# Substitutions in a minibinder against a PRD domain-containing protein

The target was a PRD domain-containing protein from Enterobacterales, possibly a single domain of it: MSKSVVIFKMSENNLDINEVTQELLEVISSWLKQENCYTTDVQQQMLESHLRAMVARAKTGEALPEVDISLFDEISTHSIALSQRVVDTLPGLAPEETFLLSVHFEVIRSND

The starting design was a 77-residue minibinder: MTRKEYIEALKKEARELLRGFMKALNRAVEGGRIAMATGDPDAWRQFRENFNLVLKIFDDLIAVLFEAQINSELLAQ

Here is the predicted structure of the unmutated complex.
Amino acid sequence: MSKSVVIFKMSENNLDINEVTQELLEVISSWLKQENCYTTDVQQQMLESHLRAMVARAKTGEALPEVDISLFDEISTHSIALSQRVVDTLPGLAPEETFLLSVHFEVIRSND
Amino acid sequence: MTRKEYIEALKKEARELLRGFMKALNRAVEGGRIAMATGDPDAWRQFRENFNLVLKIFDDLIAVLFEAQINSELLAQ
């Protein structure tokens, strides 16, 4: 499998929110597998719900509040890093997206 | 309460909401497992309520963060 950069220019290319959300879920599943992690069906549904809103914000440019990153000091650096990797696929997102999404990965990483 | 004290209270509430969000996610995952294992209609109802609670807590967290931002900007004036 060749290395590739995954980028979804939602607004510039007028991409479909639901299609990108599903593609992103597949990419994330692959990345989690590389880290010996998995999602349950419920975790996948909750992640999908969050991602769809995130992808929509990438398309619309809707703002998020500024976030004091110290609020997330109990979230592992692994969860933050994976979250940042996801946010990097969607140009135009606020940096706060990384921290809000990371909560999902922190819960996922606590799976058996 | 001073504006500075209010901001600190909002930050504390945001931390509690974040922890509650993580707890609600875990609870929804466990509830879904139980509902699938038992097939019990009441378990499925409780799972749907837990799922909706996760979404509500996220919205509450966003609202508290916006309130903290607004007040921090006012304090800086």
């Amino acid at each position: 499998m060749s290395k590739s950069v995954v980028i979804f220019k939602m607004s510039e290319n007028n991409l479909d929110i639901n299609e990108v959300t599903q593609e992103l879920l597949e990419v994330i599943s692959s990345w989690l597998k590389q880290e010996n992690c998995y999602t349950t069906d419920v975790q996948q549904q909750m992640l999908e719900s969050h991602l769809r809103a995130m992808v929509a914000r990438a398309k619309t440019g809707e703002a998020l509040p500024e976030v004091d990153i110290s609020l997330f000091d109990e979230i592992s650096t692994h969860s933050i890093a994976l979250s940042q990797r996801v946010v990097d696929t969607l140009p135009g997102l606020a940096p706060e997206e990384t921290f809000l999404l990371s909560v999902h990965f922190e819960v996922i990483r606590s799976n058996d | 309460m001073t504006r500075k004290e209010y901001i600190e209270a909002l930050k504390k509430e945001a931390r509690e909401l974040l922890r509650g969000f993580m707890k609600a996610l875990n609870r929804a995952v466990e509830g879904g497992r139980i509902a699938m294992a038992t097939g019990d209609p009441d378990a499925w109802r409780q799972f749907r309520e837990n799922f909706n609670l996760v979404l509500k807590i996220f919205d509450d967290l966003i609202a508290v963060l916006f309130e903290a931002q607004i007040n921090s900007e006012l304090l800086a004036q």

Two binder helices lay across a mostly helical site. On the target, helix 1 ran from Ser70, Leu71 and Glu74 past Val103 and Val107 to Val42. Helix 2 ran back from Val42 and Met46, past His50 and Leu100, to a target loop carrying Leu64, Pro65 and Glu66.

All structures and binding outcomes here are predictions, with no experimental measurements behind them. Each mutant was made from, and compared with, the best design so far, called the working design.

Mutant 1. I62Y replaced a helix 2 isoleucine that rested against target Pro65 and Leu100. Computed binding went down sharply, and the model could not place the binder reliably. Tyrosine's long, rigid side chain was probably too bulky for the space beside the loop.

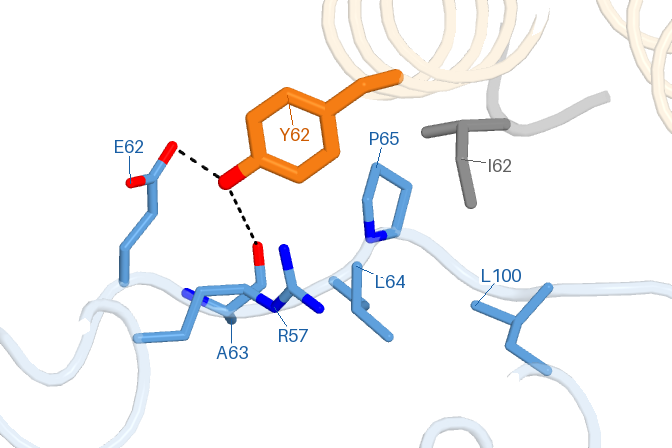
I62Y near target Leu64, Pro65 and Leu100, with the old side chain in gray, the new one in orange and target residues in blue. These views use one predicted model apiece and draw its polar contacts as dashes; the discussion ignores those that don't recur across predictions.

Mutant 2. L61V shortened a helix 2 leucine that only grazed target Leu100. The predicted effect was negative, with no dependable binding geometry. So faint a contact explained little, though valine's lower preference for helices may have mattered.

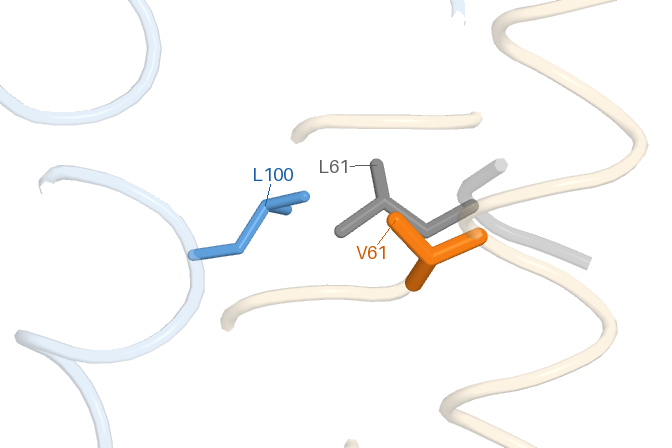
L61V beside target Leu100.

Mutant 3. F66I removed a helix 2 ring that lay against target Leu64 and Pro65. The mutant was predicted to bind more weakly, and its placement was uncertain. Aromatic rings often stack well on proline, and isoleucine presumably could not offer the same flat surface.

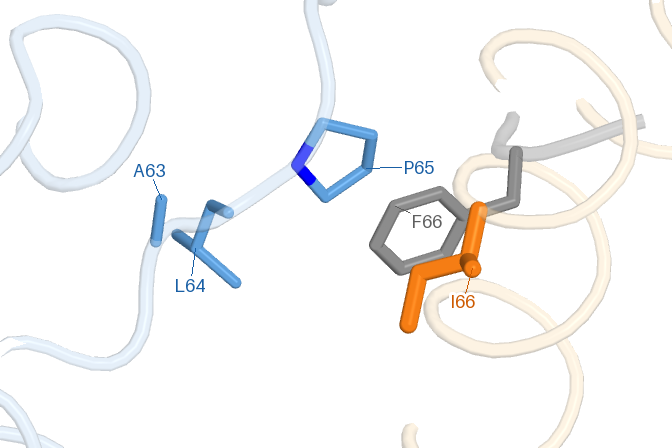
F66I beside target Ala63, Leu64 and Pro65.

Mutant 4. R15N and L25S changed helix 1 together. Binder Arg15 had hydrogen-bonded to target Ser70 and touched Leu71, while binder Leu25 had met target Met46, His104 and Val107. Computed binding stayed about level, and the pair was not kept. Asn15 retained only the Leu71 contact, and Ser25 still reached Met46 and Val107. The lost interactions seemed dispensable, unless the two substitutions offset each other.

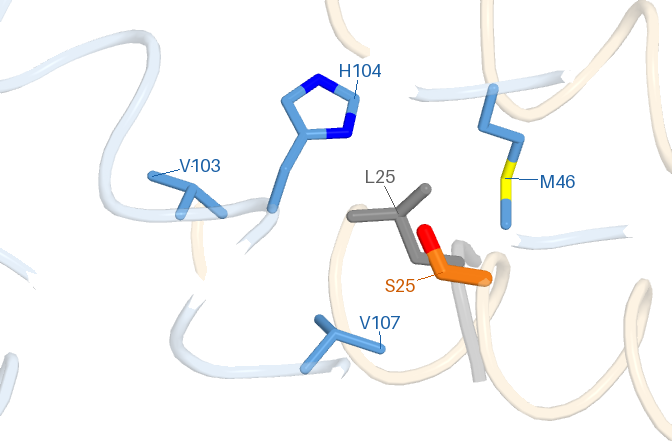
L25S among target Met46, Val103, His104 and Val107.

Mutant 5. F58I exchanged a phenylalanine in the middle of helix 2, where it touched target His50 and Leu100. Computed binding went down, leaving no trustworthy picture of the complex. The shorter isoleucine probably could not span those two target helices as the ring had.

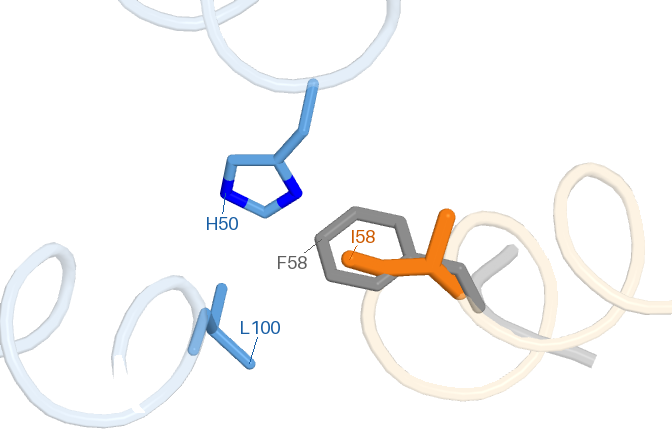
F58I with target His50 and Leu100.

Mutant 6. F51Y added a hydroxyl to a helix 2 ring that contacted target Gln45 and Met46. The predicted effect was roughly neutral, so phenylalanine stayed. Tyr51 lost Gln45 but held on to Met46, suggesting that either ring could cover the methionine.

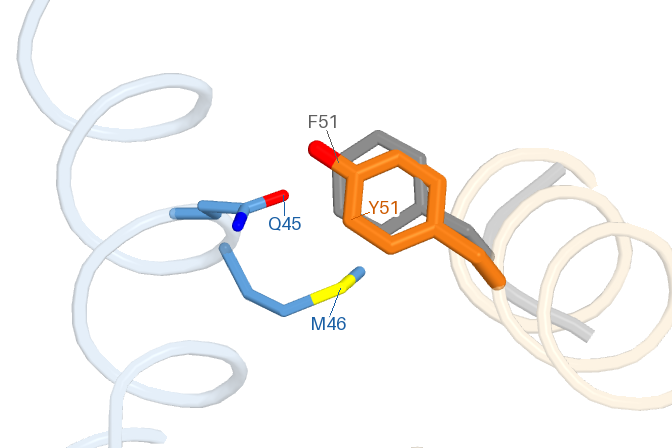
F51Y next to target Gln45 and Met46.

Mutant 7. L61P put proline in place of the helix 2 leucine at the fringe of target Leu100. This mutant was predicted to bind much more weakly and had no convincing docked position. Proline lacks the backbone hydrogen needed for helical hydrogen bonding. Together with the valine result, this suggested that Leu61 mainly supported the binder's own structure.

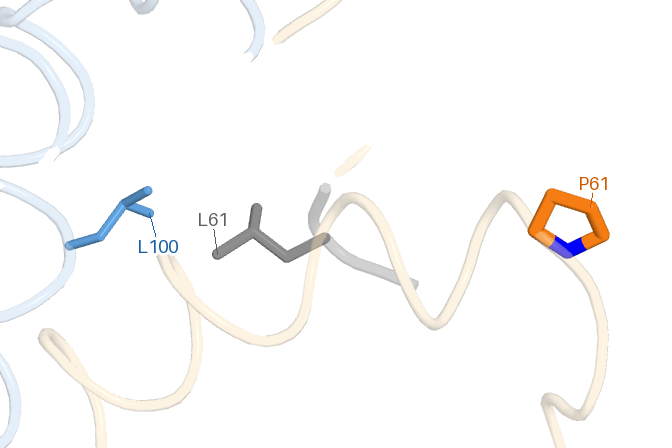
L61P overlaid on the earlier design's pose, beside target Leu100.

Mutant 8. Q69Y replaced a helix 2 glutamine that leaned on target Glu66 and hydrogen-bonded to its backbone. The predicted effect was negative, and the new contacts could not be read with confidence. Tyrosine likely could not reproduce the bond made by glutamine's flexible amide side chain.

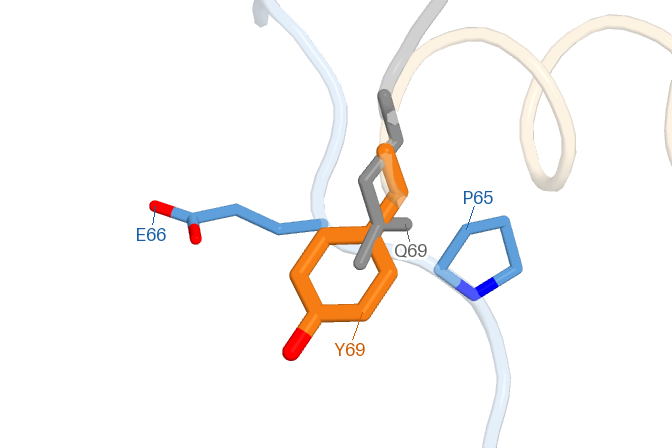
Q69Y by target Pro65 and Glu66.

Mutant 9. R15H and Q69Y altered the binder's hydrogen-bonding partners for target Ser70 and Glu66, respectively. Computed binding fell steeply, and no reliable arrangement emerged. Q69Y alone had cost less, so histidine probably added to the damage. Since asparagine had been tolerated at position 15 in mutant 4, a poorly fitting ring seemed likelier than the lost Ser70 bonds alone.

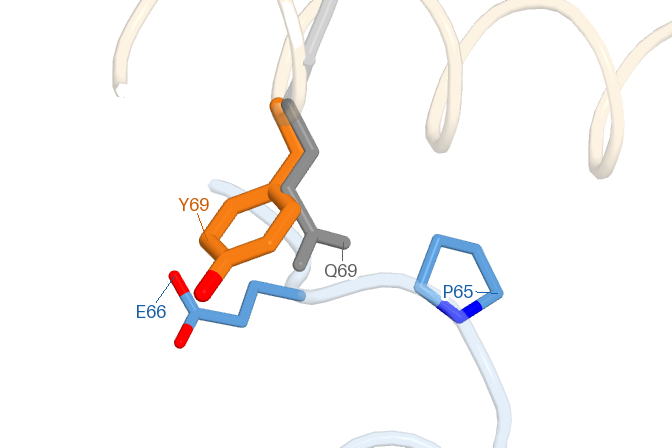
Q69Y overlaid on the earlier design's pose, with target Pro65 and Glu66.

Mutant 10. F21A and N26L both fell in helix 1, where Phe21 had pressed on target Val103 and Asn26 had just brushed target Val107 and Ser110. The pair was predicted to bind more tightly and became the working design. Ala21 made no consistent target contact, while Leu26 settled against Val107. Elsewhere, binder Leu25, Met36 and Phe47 gained target Val103, Asp41 and Met46, respectively, while binder Met22 lost Val103 and binder Phe58 lost His50. Removing the ring may have let the helix reseat, and leucine plausibly suited the nonpolar valine, but this mutant could not separate the two effects.

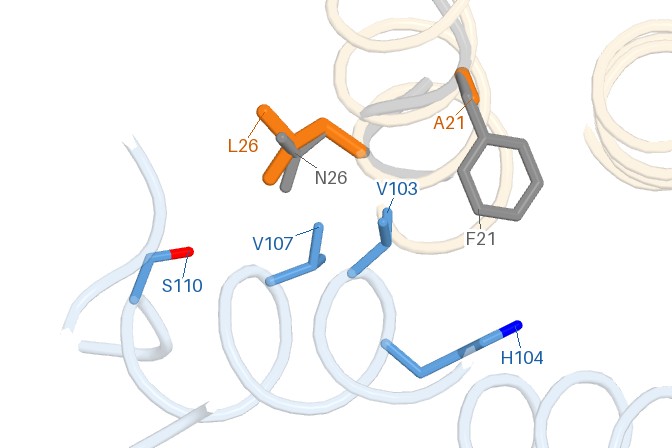
F21A and N26L facing target Val103, His104, Val107 and Ser110.

Mutant 11. K11W and R15W swapped two positive charges on helix 1 for tryptophans. In the working design, Lys11 formed a salt bridge with target Asp68. Arg15 formed another with target Asp73, touched Leu71, and hydrogen-bonded to the backbone of Ser70 and Leu71. The predicted effect was strongly negative, with the binder's position unresolved. Two bulky, uncharged rings probably matched this acidic patch poorly, although neither could be blamed individually.

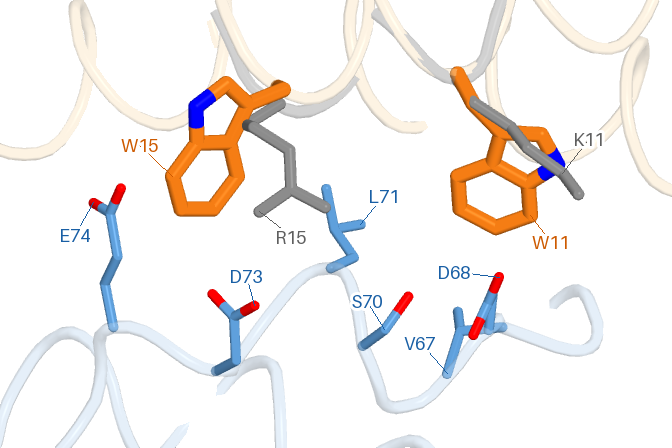
K11W and R15W overlaid on the earlier design's pose, near target Asp68, Ser70, Leu71 and Asp73.

Mutant 12. F66D put aspartate where the binder's ring covered target Leu64 and Pro65. Computed binding dropped a long way, and the model found no credible fit. As with isoleucine, the aromatic face was gone, and a negative charge against nonpolar loop residues likely added a further penalty.

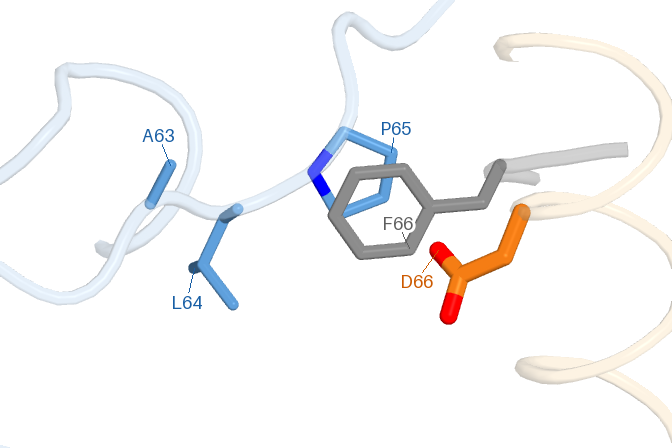
F66D overlaid on the earlier design's pose, by target Ala63, Leu64 and Pro65.

Mutant 13. V29M lengthened a helix 1 side chain that touched target Gln43. Predicted binding was essentially unchanged, and valine was retained. Met29 kept the same partner, while binder Phe58 regained target His50 and binder Val54 lost target Met46. The position apparently had room for extra length but little use for it.

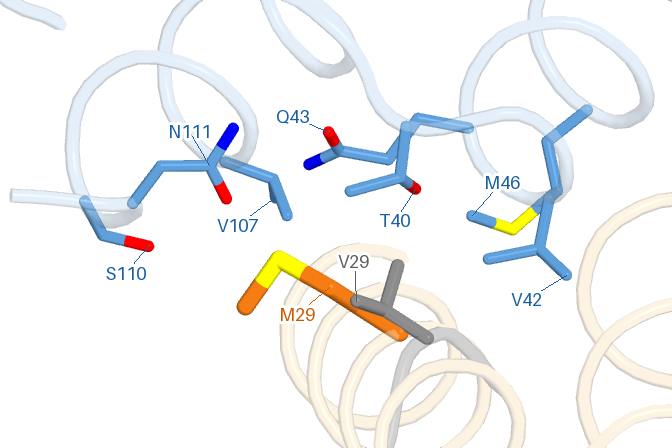
V29M near target Thr40, Val42, Gln43 and Met46.

Mutant 14. F47N and I62F changed two parts of helix 2. Phe47 had covered target Val42 and Met46, and Ile62 had nestled among target Leu64, Pro65 and Leu100. Far weaker binding was predicted, without a well-defined complex. A ring at position 62 may have crowded the loop, as proposed for tyrosine, but the loss of nonpolar surface at position 47 could also have contributed.

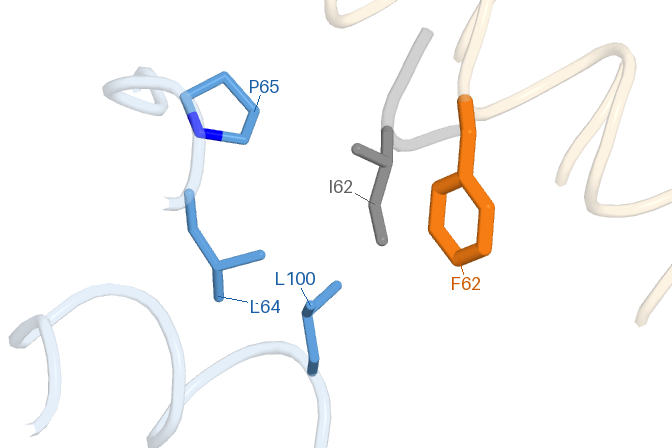
I62F overlaid on the earlier design's pose, among target Leu64, Pro65 and Leu100.

Mutant 15. G32H gave a side chain to a helix 1 glycine that scarcely reached target Val42. Computed binding went up by a large margin, making this the working design. His32 packed against Val42. Binder Met22 moved from target Glu106 to Val107, and binder Phe51 and Phe58 picked up target Gln45 and His50, while binder Leu25 and Ala28 let go of target Val103 and Met46. Histidine probably filled empty space, and replacing the flexible glycine may also have steadied the helix.

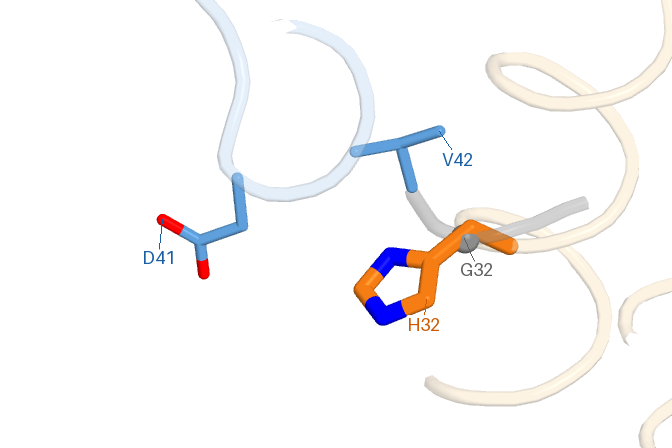
G32H beside target Asp41 and Val42.

Mutant 16. L18I moved the branch point of a helix 1 side chain lying on target Leu71 and Phe72. The predicted effect was positive, and the substitution joined the working design. Ile18 kept both partners. Binder Lys11 gained a salt bridge to target Asp68 and a contact with Leu71, and binder Met22 regained target Glu106. Binder Ala14 and Leu65 lost target Leu71 and Val67, respectively. The unchanged partners at position 18 did not explain the gain, which may have come from a small shift of the helix.

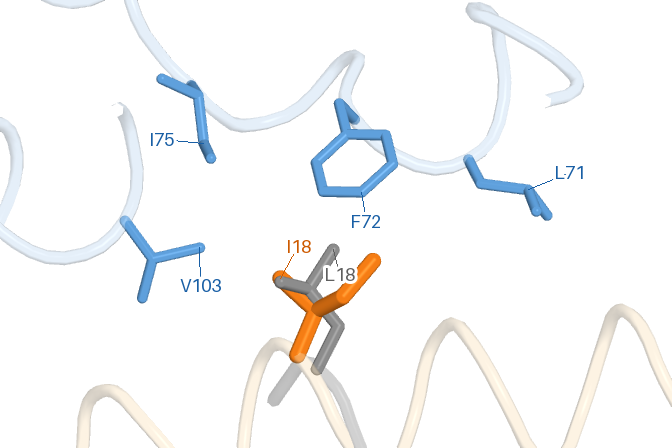
L18I with target Leu71, Phe72, Ile75 and Val103.

Mutant 17. A21F restored the original helix 1 phenylalanine where alanine had only skimmed target Val103. Computed binding went down, so alanine stayed. The ring contacted target Val103 and His104, and binder Met22 gained target Ile75 and Val103. However, binder Leu25 lost His104, and binder Phe58 lost both Val103 and His104. The ring seemed to displace its neighbors from that surface, which suggested that F21A had contributed to the gain in mutant 10.

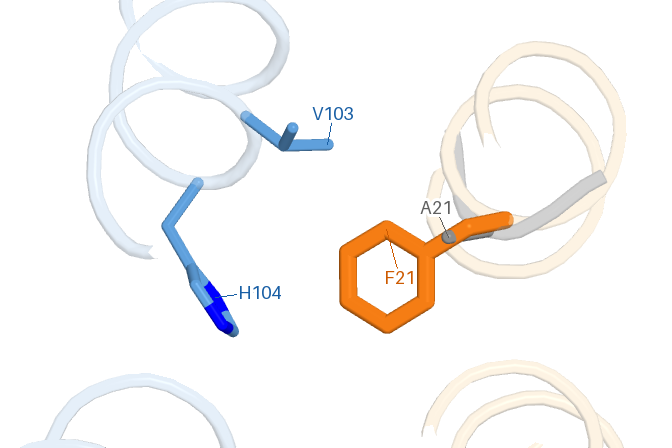
A21F opposite target Val103 and His104.

The best design overall was mutant 16, carrying L18I, F21A, N26L and G32H. It had a confidently modelled interface and was predicted to bind far more tightly than the start.

Its sequence was: MTRKEYIEALKKEARELIRGAMKALLRAVEGHRIAMATGDPDAWRQFRENFNLVLKIFDDLIAVLFEAQINSELLAQ

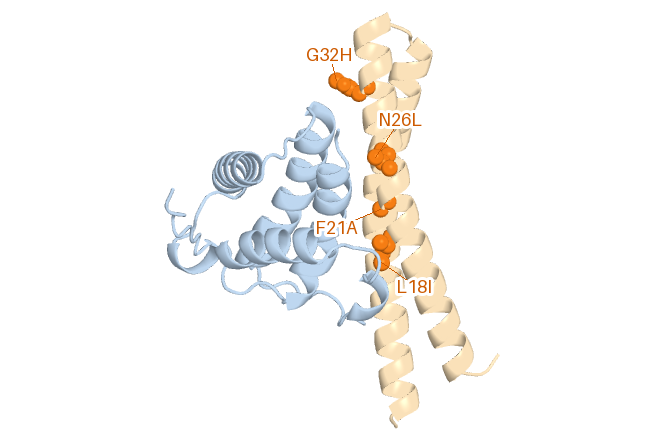
The final complex, with the target in pale blue, the binder in pale orange and side chains that differ from the start as orange spheres.

For this target, the predictions favored a largely nonpolar binder face with polar contacts toward one end. On helix 2, that meant aromatic Phe58 against target His50 and Leu100, and compact Ile62 and aromatic Phe66 against target Leu64 and Pro65. It also meant helix-friendly Leu61, and Gln69 to hydrogen-bond with the target's Glu66 backbone. Either phenylalanine or tyrosine served at position 51, over target Met46.

On helix 1, they favored isoleucine at 18 against target Leu71 and Phe72, a small residue at 21, and histidine over glycine at 32 beside target Val42. Leu26 covered target Val107 but was never tested alone. Binder Lys11 and Arg19 paired with target Asp68 and Glu74, while positions 25 and 29 appeared more forgiving. The predictions argued against rings at 21 or 62, valine or proline at 61, isoleucine at 58 or 66, aspartate at 66, tyrosine at 69, and paired tryptophans at 11 and 15.